Designing a nanobody against a muconolactone isomerase domain protein

An aspartate sits on a helix of our target, the muconolactone isomerase domain-containing protein from a Planctomycetota bacterium, with other acidic residues nearby and a strand alongside. All three CDR loops of the starting nanobody reach this area. Every structure and binding effect here is a computed estimate, and none has been measured.

Target sequence: MLFLLEVEVEHPPSGSMVKFLERVVQEWDAFQRLQDRGKILAGGKLSGRRGAAAILQVRGPEDADLLVASLPLFPHFTRISLTPLVDAEEARGNARRLLAVARRMQPDAPSESPSSQERG

Starting nanobody: QVQLVESGGGVVQAGGSLRLSCAASGSISSLSFMAWYRQAPGNVRRLVAAINSGGTETNYEDSVRGRFTISRDNAENTVSLQMNSLKPEDTAIYYCNVFARRGTWLRSEGSWGQGTQVTVSS

In silico complex, binder last:
């Protein structure tokens, strides 16, 4: 099951910047391991913002939530969004079906004769 | 508003055991998971263990896998952490929290509590 993960990370916390940056490195190491295991299909740091986005391949919403909870930076996330996705092939199939229905409901829908389409 | 109270911490010798308990008061709709975190001196808070609302799935930090067991009691709205074979590096303040899903958002239902101190002496 596919999810769009979006997170925002707090402004640099009070305390040791070195310890925070060590945790950031651990976050990207964890990201790499999740990619190697096929749990993350793509993702990265948001350019110009404090945050990240990823496409998750997980068993369901509970699996997605527990994956996020395990991330090294989780205590520093200020916003966490997990949006389920319909994969692109399924979405295309649905759109083709909807288009076919919409064409049949037009006031002057074309006949199913192949020759009428060729004379356009 | 959810109130969280951790208990069960203490001082124990290496190789010993402790059982932590977390009582969550208040109404928790759309509960996603309950979790234990810990914070050692000079470090940031890290996940120790998490359990989903159904109790069917768990997640553990690698350093505690096989030694710690997270469990929940749905009737009493509590989460527990059984800690066996304790090591000095397990010394930390332990915190619980509960998280809920609201639409696409995953959120803590309450503030972090005071925590419970676990100290493992060698």
């Amino acid at each position: 099951m596919l999810f769009l993960l979006e997170v925002e990370v707090e402004h640099p916390p009070s305390g040791s910047m070195v310890k925070f940056l060590e945790r950031v490195v651990q976050e990207w190491d964890a990201f790499q391991r999740l990619q190697d295991r096929g749990k993350i299909l793509a993702g990265g740091k948001l350019s110009g913002r404090r945050g990240a986005a990823a496409i998750l391949q997980v068993r369901g919403p509970e699996d997605a939530d527990l994956l996020v909870a395990s991330l090294p930076l989780f205590p520093h996330f200020t916003r966490i969004s997990l949006t389920p996705l319909v994969d692109a092939e399924e979405a295309r199939g649905n759109a083709r079906r909807l288009l076919a229905v919409a064409r049949r409901m037009q006031p002057d829908a074309p006949s199913e004769s192949p020759s009428s389409q060729e004379r356009g | 508003q959810v109130q969280l109270v951790e208990s069960g911490g203490g001082v124990v010798q290496a190789g010993g055991s402790l059982r932590l308990s977390c009582a969550a008061s208040g109404s928790i709709s759309s509960l996603s998971f309950m979790a234990w975190y810990r914070q050692a001196p000079g470090n940031v808070r890290r996940l120790v263990a998490a359990i989903n609302s159904g109790g069917t799935e768990t997640n553990y930090e690698d350093s505690v896998r096989g030694r710690f067991t997270i469990s929940r009691d749905n009737a009493e709205n509590t989460v527990s952490l059984q800690m066996n074979s304790l090591k000095p590096e397990d010394t930390a303040i332990y915190y619980c929290n509960v998280f809920a899903r609201r639409g696409t958002w995953l959120r803590s239902e309450g503030s972090w509590g005071q925590g419970t101190q676990v100290t493992v002496s060698s």

Numbering runs sequentially along each chain, without an antibody scheme. The aspartate is target D65. Mutations are always in the binder, and each variant is made from and compared with the parent, the best design so far.

1. Consider N52->H with L106->M. Do they raise, lower or preserve binding? Result: They are predicted to preserve it. In CDR2, H52 trades a hydrogen bond to target E62 for one to D65, while binder S32 loses its own bond to D65. In CDR3, M106 keeps leucine's packing and backbone bond to target I80 and also reaches F74. The added contacts bring no net gain, so the parent stays.

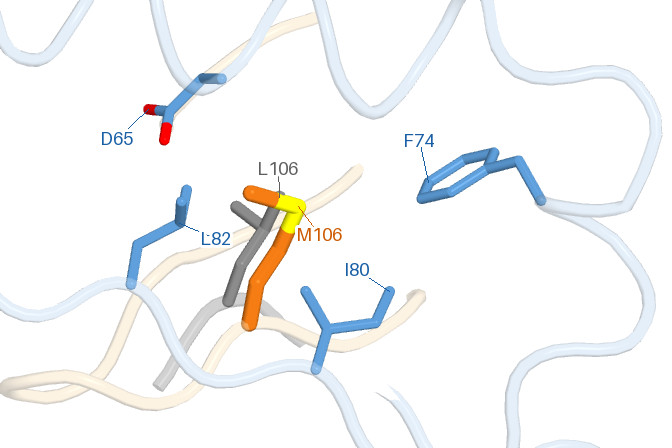
L106->M near target D65, F74, I80 and L82, with the old side chain gray, the new one orange and target residues blue. Each close-up shows one of several predicted models, with close polar atoms joined by dashes; a bond that most other predictions lack is treated as absent in the text.

2. If you try S32->E with L106->T, what do you anticipate? Result: A large predicted decline, with no reliable docking. In CDR1, glutamate replaces a hydrogen-bond partner of target D65 with a like charge, while threonine offers target I80 less hydrocarbon than leucine does. Either could be responsible.

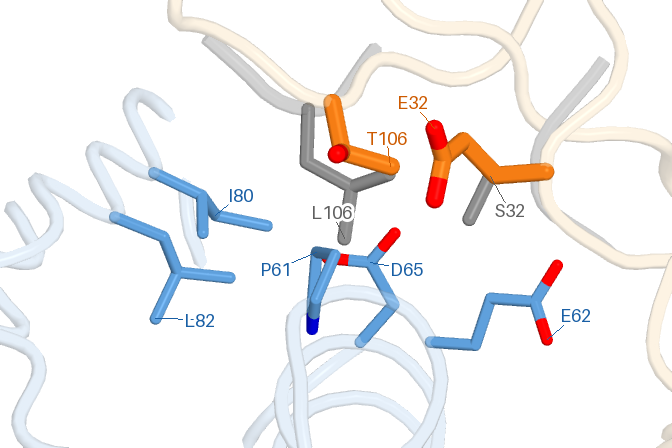
S32->E and L106->T laid onto the parent's pose, near target E62, D65 and I80.

3. Suppose N52->R is present. Is this a poorer binder? Result: No, it is modelled as about as good, and the parent stays. R52 still rests against target E62, but loses asparagine's hydrogen bond and forms no salt bridge.

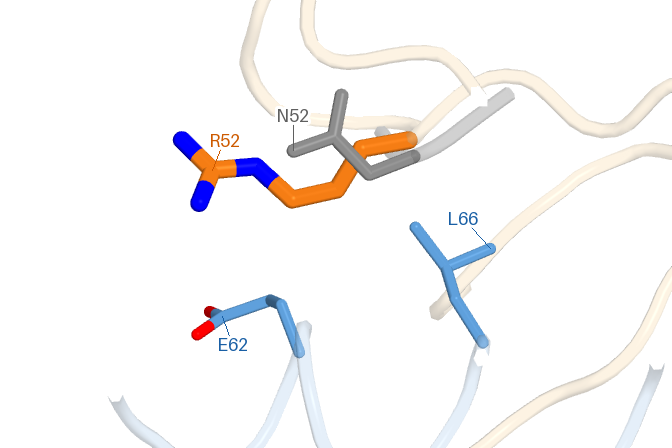
N52->R beside target E62 and L66.

4. Would S32->H disrupt binding? Result: Yes, predicted binding weakens, and the pose becomes uncertain. The small serine fits beside target D65, where a ring may lack room.

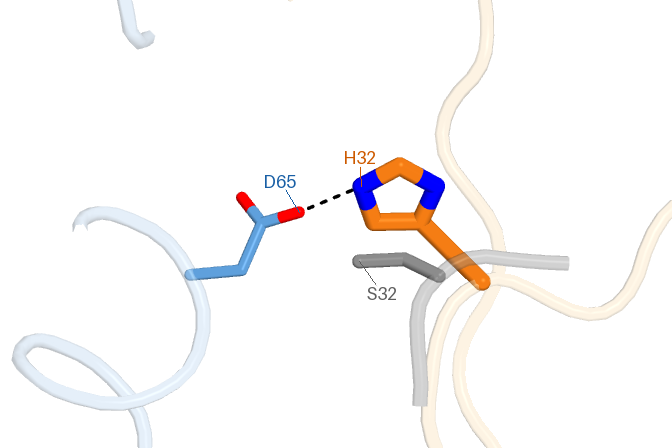
S32->H beside target D65.

5. What happens when the binder carries N59->F and L106->F? Result: Computed binding deteriorates sharply, and no convincing complex emerges. Phenylalanine cannot make the hydrogen bond from binder N59, in CDR2, to the backbone of target L66, and a ring at 106 may crowd target I80. We cannot separate the two effects.

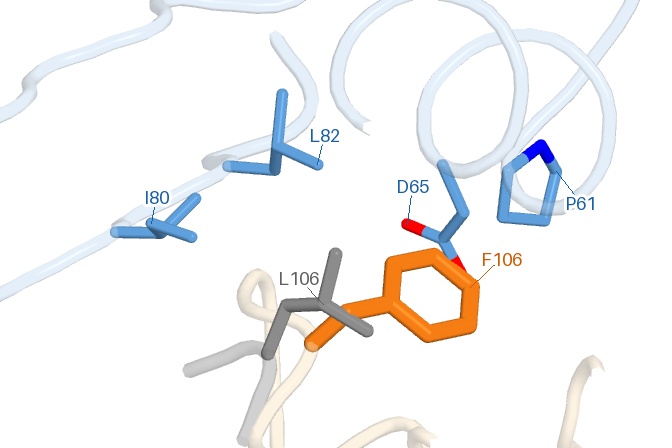
L106->F laid onto the parent's pose, near target D65, I80 and L82.

6. How does the R101->N variant fare against the parent? Result: Far worse in the prediction, without a settled pose. This CDR3 arginine forms a salt bridge with target D65, bonds to the P61 backbone and lies against L82. Short, neutral asparagine presumably cannot cover all three.

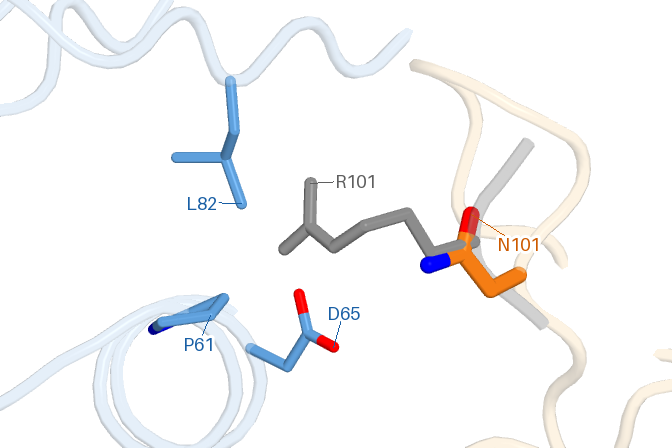
R101->N among target P61, D65 and L82.

7. Consider N52->F with S53->Y, both in CDR2. Does binding rise, fall or hold? Result: It is expected to hold, and the parent is kept. F52 exchanges the hydrogen bond to target E62 for packing across E62, D65 and L66. S53 only grazes E62, and Y53 finds no lasting partner. Binder S32 again loses its bond to D65, which therefore looks dispensable.

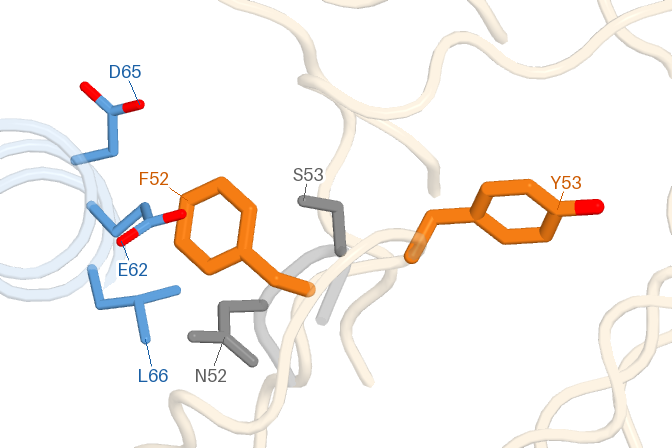
N52->F and S53->Y near target E62, D65 and L66.

8. What would you expect from I51->L with L106->Y? Result: A steep drop in modelled binding, with no dependable placement. Binder I51 only brushes target L66, so suspicion falls on the bulky, polar tyrosine beside target I80, though I51->L could also disturb CDR2.

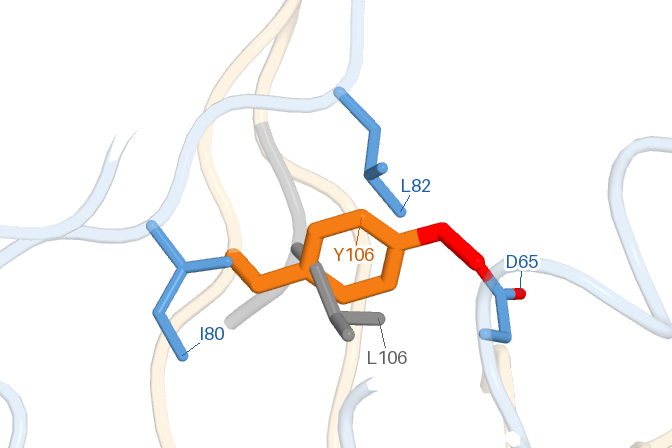
L106->Y near target D65, I80 and L82.

9. Suppose we make R101->K. Does the binder become poorer? Result: Yes, far poorer by prediction, and its position is unresolved. Lysine keeps the charge that suits target D65, so charge alone seems insufficient. Arginine's flat guanidinium group can donate hydrogen bonds to D65 and the target's P61 backbone at once.

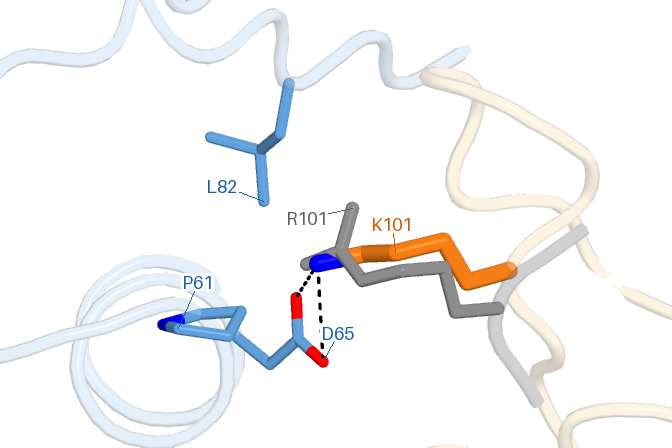
R101->K among target P61, D65 and L82.

10. Would S53->H with L106->H disrupt binding? Result: Yes, computed binding declines, and the docking is doubtful. Position 53 hardly meets the target and accepts tyrosine in variant 7, so the likelier cause is polar histidine replacing leucine against target I80.

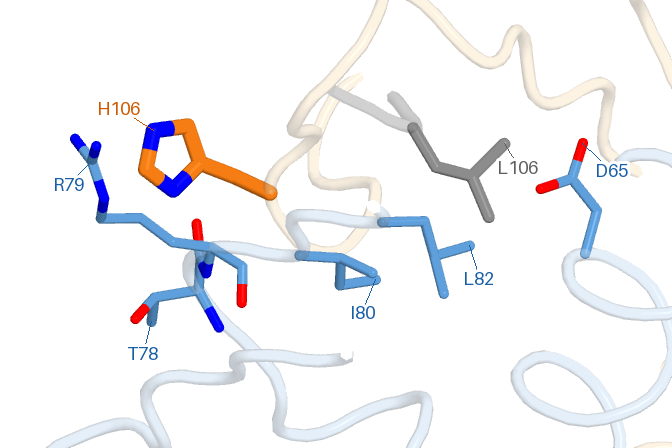
L106->H laid onto the parent's pose, near target D65, I80 and L82.

11. What happens with S32->R and T104->L? Result: Predicted binding deteriorates badly, leaving no trustworthy pose. Arginine should complement target D65, but like histidine it may be too large here. In CDR3, leucine removes the hydroxyl of T104, which bonds to target S81 beside a backbone pairing with L82. The blame cannot be assigned.

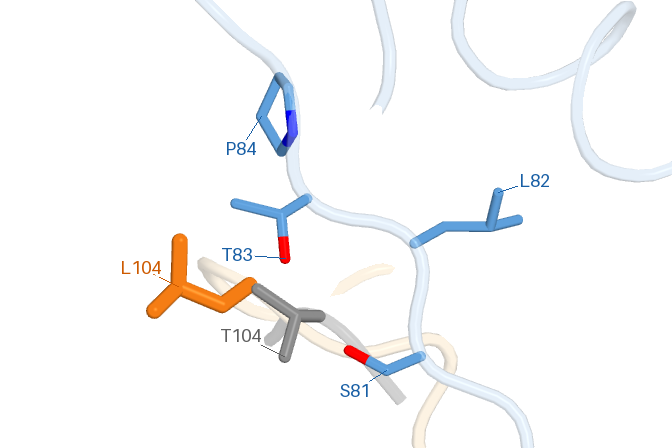
T104->L beside target S81, L82, T83 and P84.

12. How does F99->L compare with the parent? Result: It fares far worse in the model, which cannot place it with confidence. F99, in CDR3, packs against target F74. Leucine is also hydrophobic, so the ring's size and flat face probably matter.

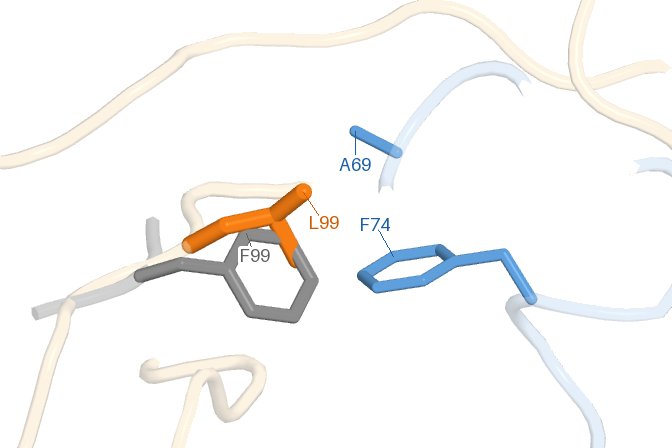
F99->L near target A69 and F74.

13. Consider W105->E. Does it raise, lower or preserve binding? Result: It raises predicted binding, and this variant becomes the parent. The CDR3 tryptophan lies across target R79, I80 and S81, whereas glutamate forms a salt bridge with R79. Pairing that charge appears worth more than covering it. Framework Y37 also gains a bond to the backbone of target A69, while binder S32 loses its bond to D65.

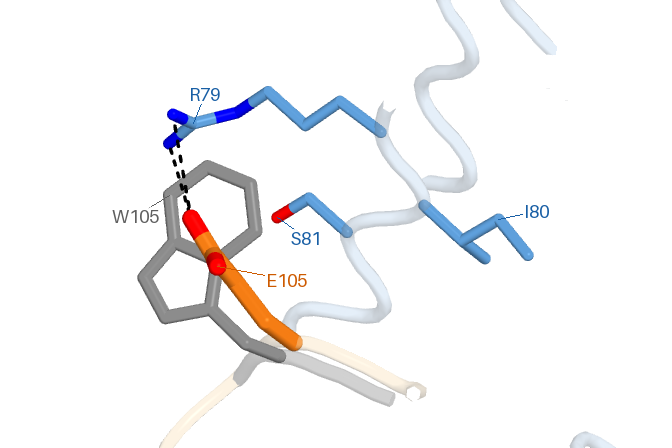
W105->E beside target R79, I80 and S81.

14. If you try E57->R with T104->N, what do you anticipate? Result: A computed improvement, and both mutations are carried forward. In CDR2, E57 pairs with target R59, whereas R57 pairs with target D63, despite the like charge of R59 nearby. N104 keeps threonine's backbone bond to target L82 and its packing on T83. The charge reversal may suit this acidic patch, but neither mutation is tested alone.

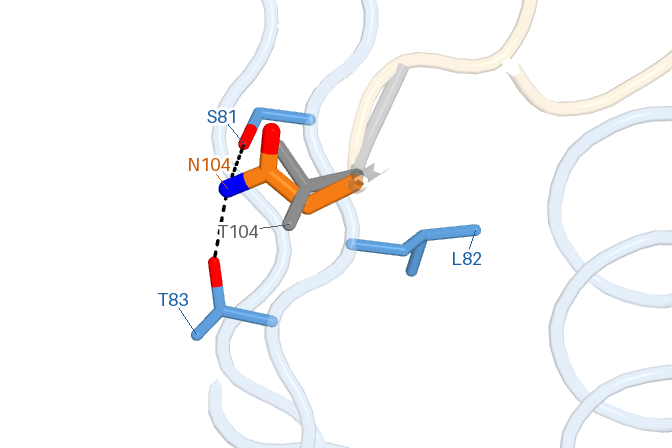
T104->N beside target S81, L82 and T83.

15. Suppose N59->A and L106->F are present. Is the binder poorer? Result: Yes, much poorer in the prediction. A59 loses the bond to the target's L66 backbone and makes little contact. F106 keeps leucine's contacts and adds target F74 and L82, yet binder R101 loses its packing against D65. More contact need not mean a better fit. As in variant 5, positions 59 and 106 change together, so either may be at fault.

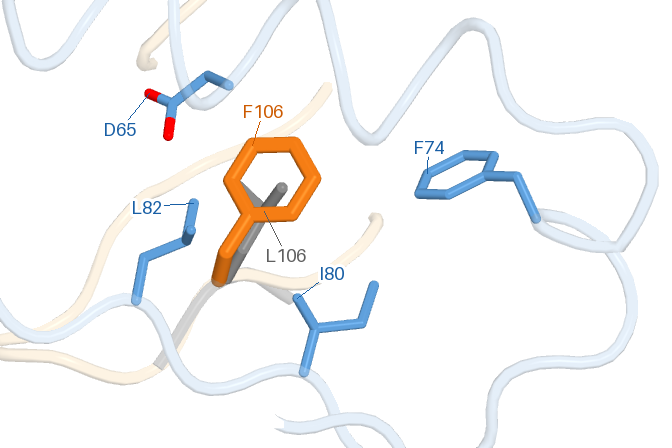
L106->F among target D65, F74, I80 and L82.

16. Would N52->R with E105->R disrupt binding? Result: Yes, modelled binding is severely disrupted. R52 gains a salt bridge to target E62, but R105 replaces the bridge to target R79 with a like-charge encounter. Since N52->R alone is neutral in an earlier parent, repulsion at 105 is the likely cause.

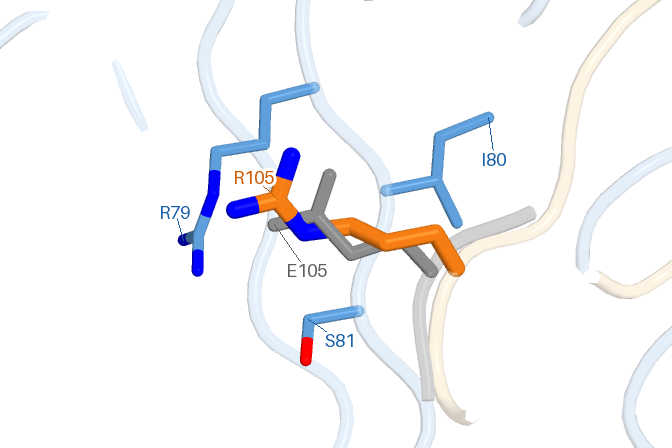
E105->R beside target R79, I80 and S81.

17. What happens when the binder carries R101->M? Result: Expected binding falls steeply, and no credible pose remains. Methionine is long enough to lie against target L82, but can neither pair with D65 nor donate arginine's hydrogen bond to the L82 backbone. Like asparagine and lysine, it seems to supply only part of what arginine does.

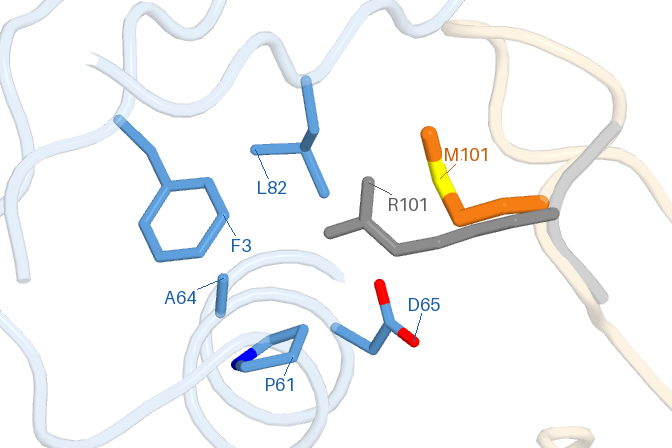
R101->M among target P61, D65 and L82.

18. How does F33->W with N52->R fare against the parent? Result: Better by prediction, and both are kept. In CDR1, F33 packs against target D65, L66 and A69. W33 shifts from A69 toward E62 and adds a hydrogen bond to D65, which its ring NH makes possible. R52 and binder R57 both now form salt bridges with target E62, though binder N59 loses its bond to the L66 backbone. The earlier neutrality of N52->R points toward tryptophan, but the two may cooperate.

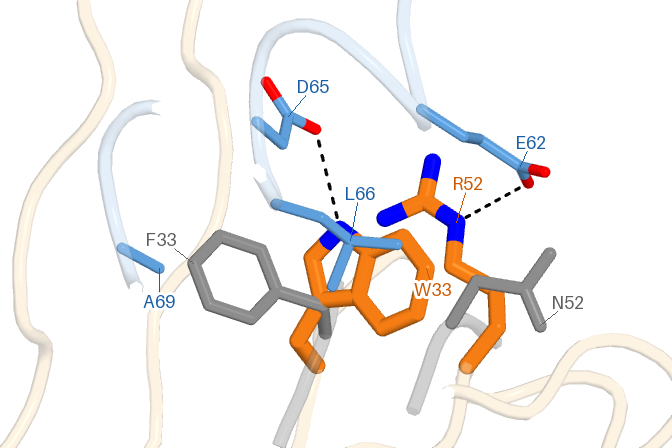
F33->W and N52->R near target E62, D65, L66 and A69.

The best design overall is variant 18, which carries F33->W, N52->R, E57->R, T104->N and W105->E. It has a confidently modelled interface and is predicted to bind far better than the start.

Final nanobody: QVQLVESGGGVVQAGGSLRLSCAASGSISSLSWMAWYRQAPGNVRRLVAAIRSGGTRTNYEDSVRGRFTISRDNAENTVSLQMNSLKPEDTAIYYCNVFARRGNELRSEGSWGQGTQVTVSS

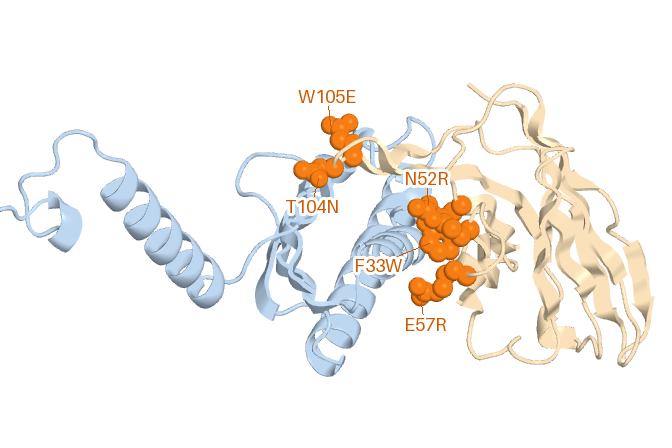
The final complex, with the target pale blue, the binder pale orange and side chains that differ from the start as orange spheres.

So what does this target want? The predictions favor charges matched locally: arginine specifically at binder 101 for target D65, and glutamate at 105 for target R79. Arginines at 52 and 57 face target E62 and D63, and tryptophan at 33 both packs and bonds to D65, though these help only as parts of paired mutations and 52 accepts varied side chains. The predictions also favor phenylalanine at 99 against target F74, and backbone pairing from 104 and 106 to target L82 and I80, with threonine or asparagine at 104 and leucine or methionine at 106.

They argue against replacing binder R101 or F99, enlarging S32, or putting a positive charge at 105. On weaker evidence from paired mutations, they also discourage rings or polar side chains at 106 and the loss of binder N59.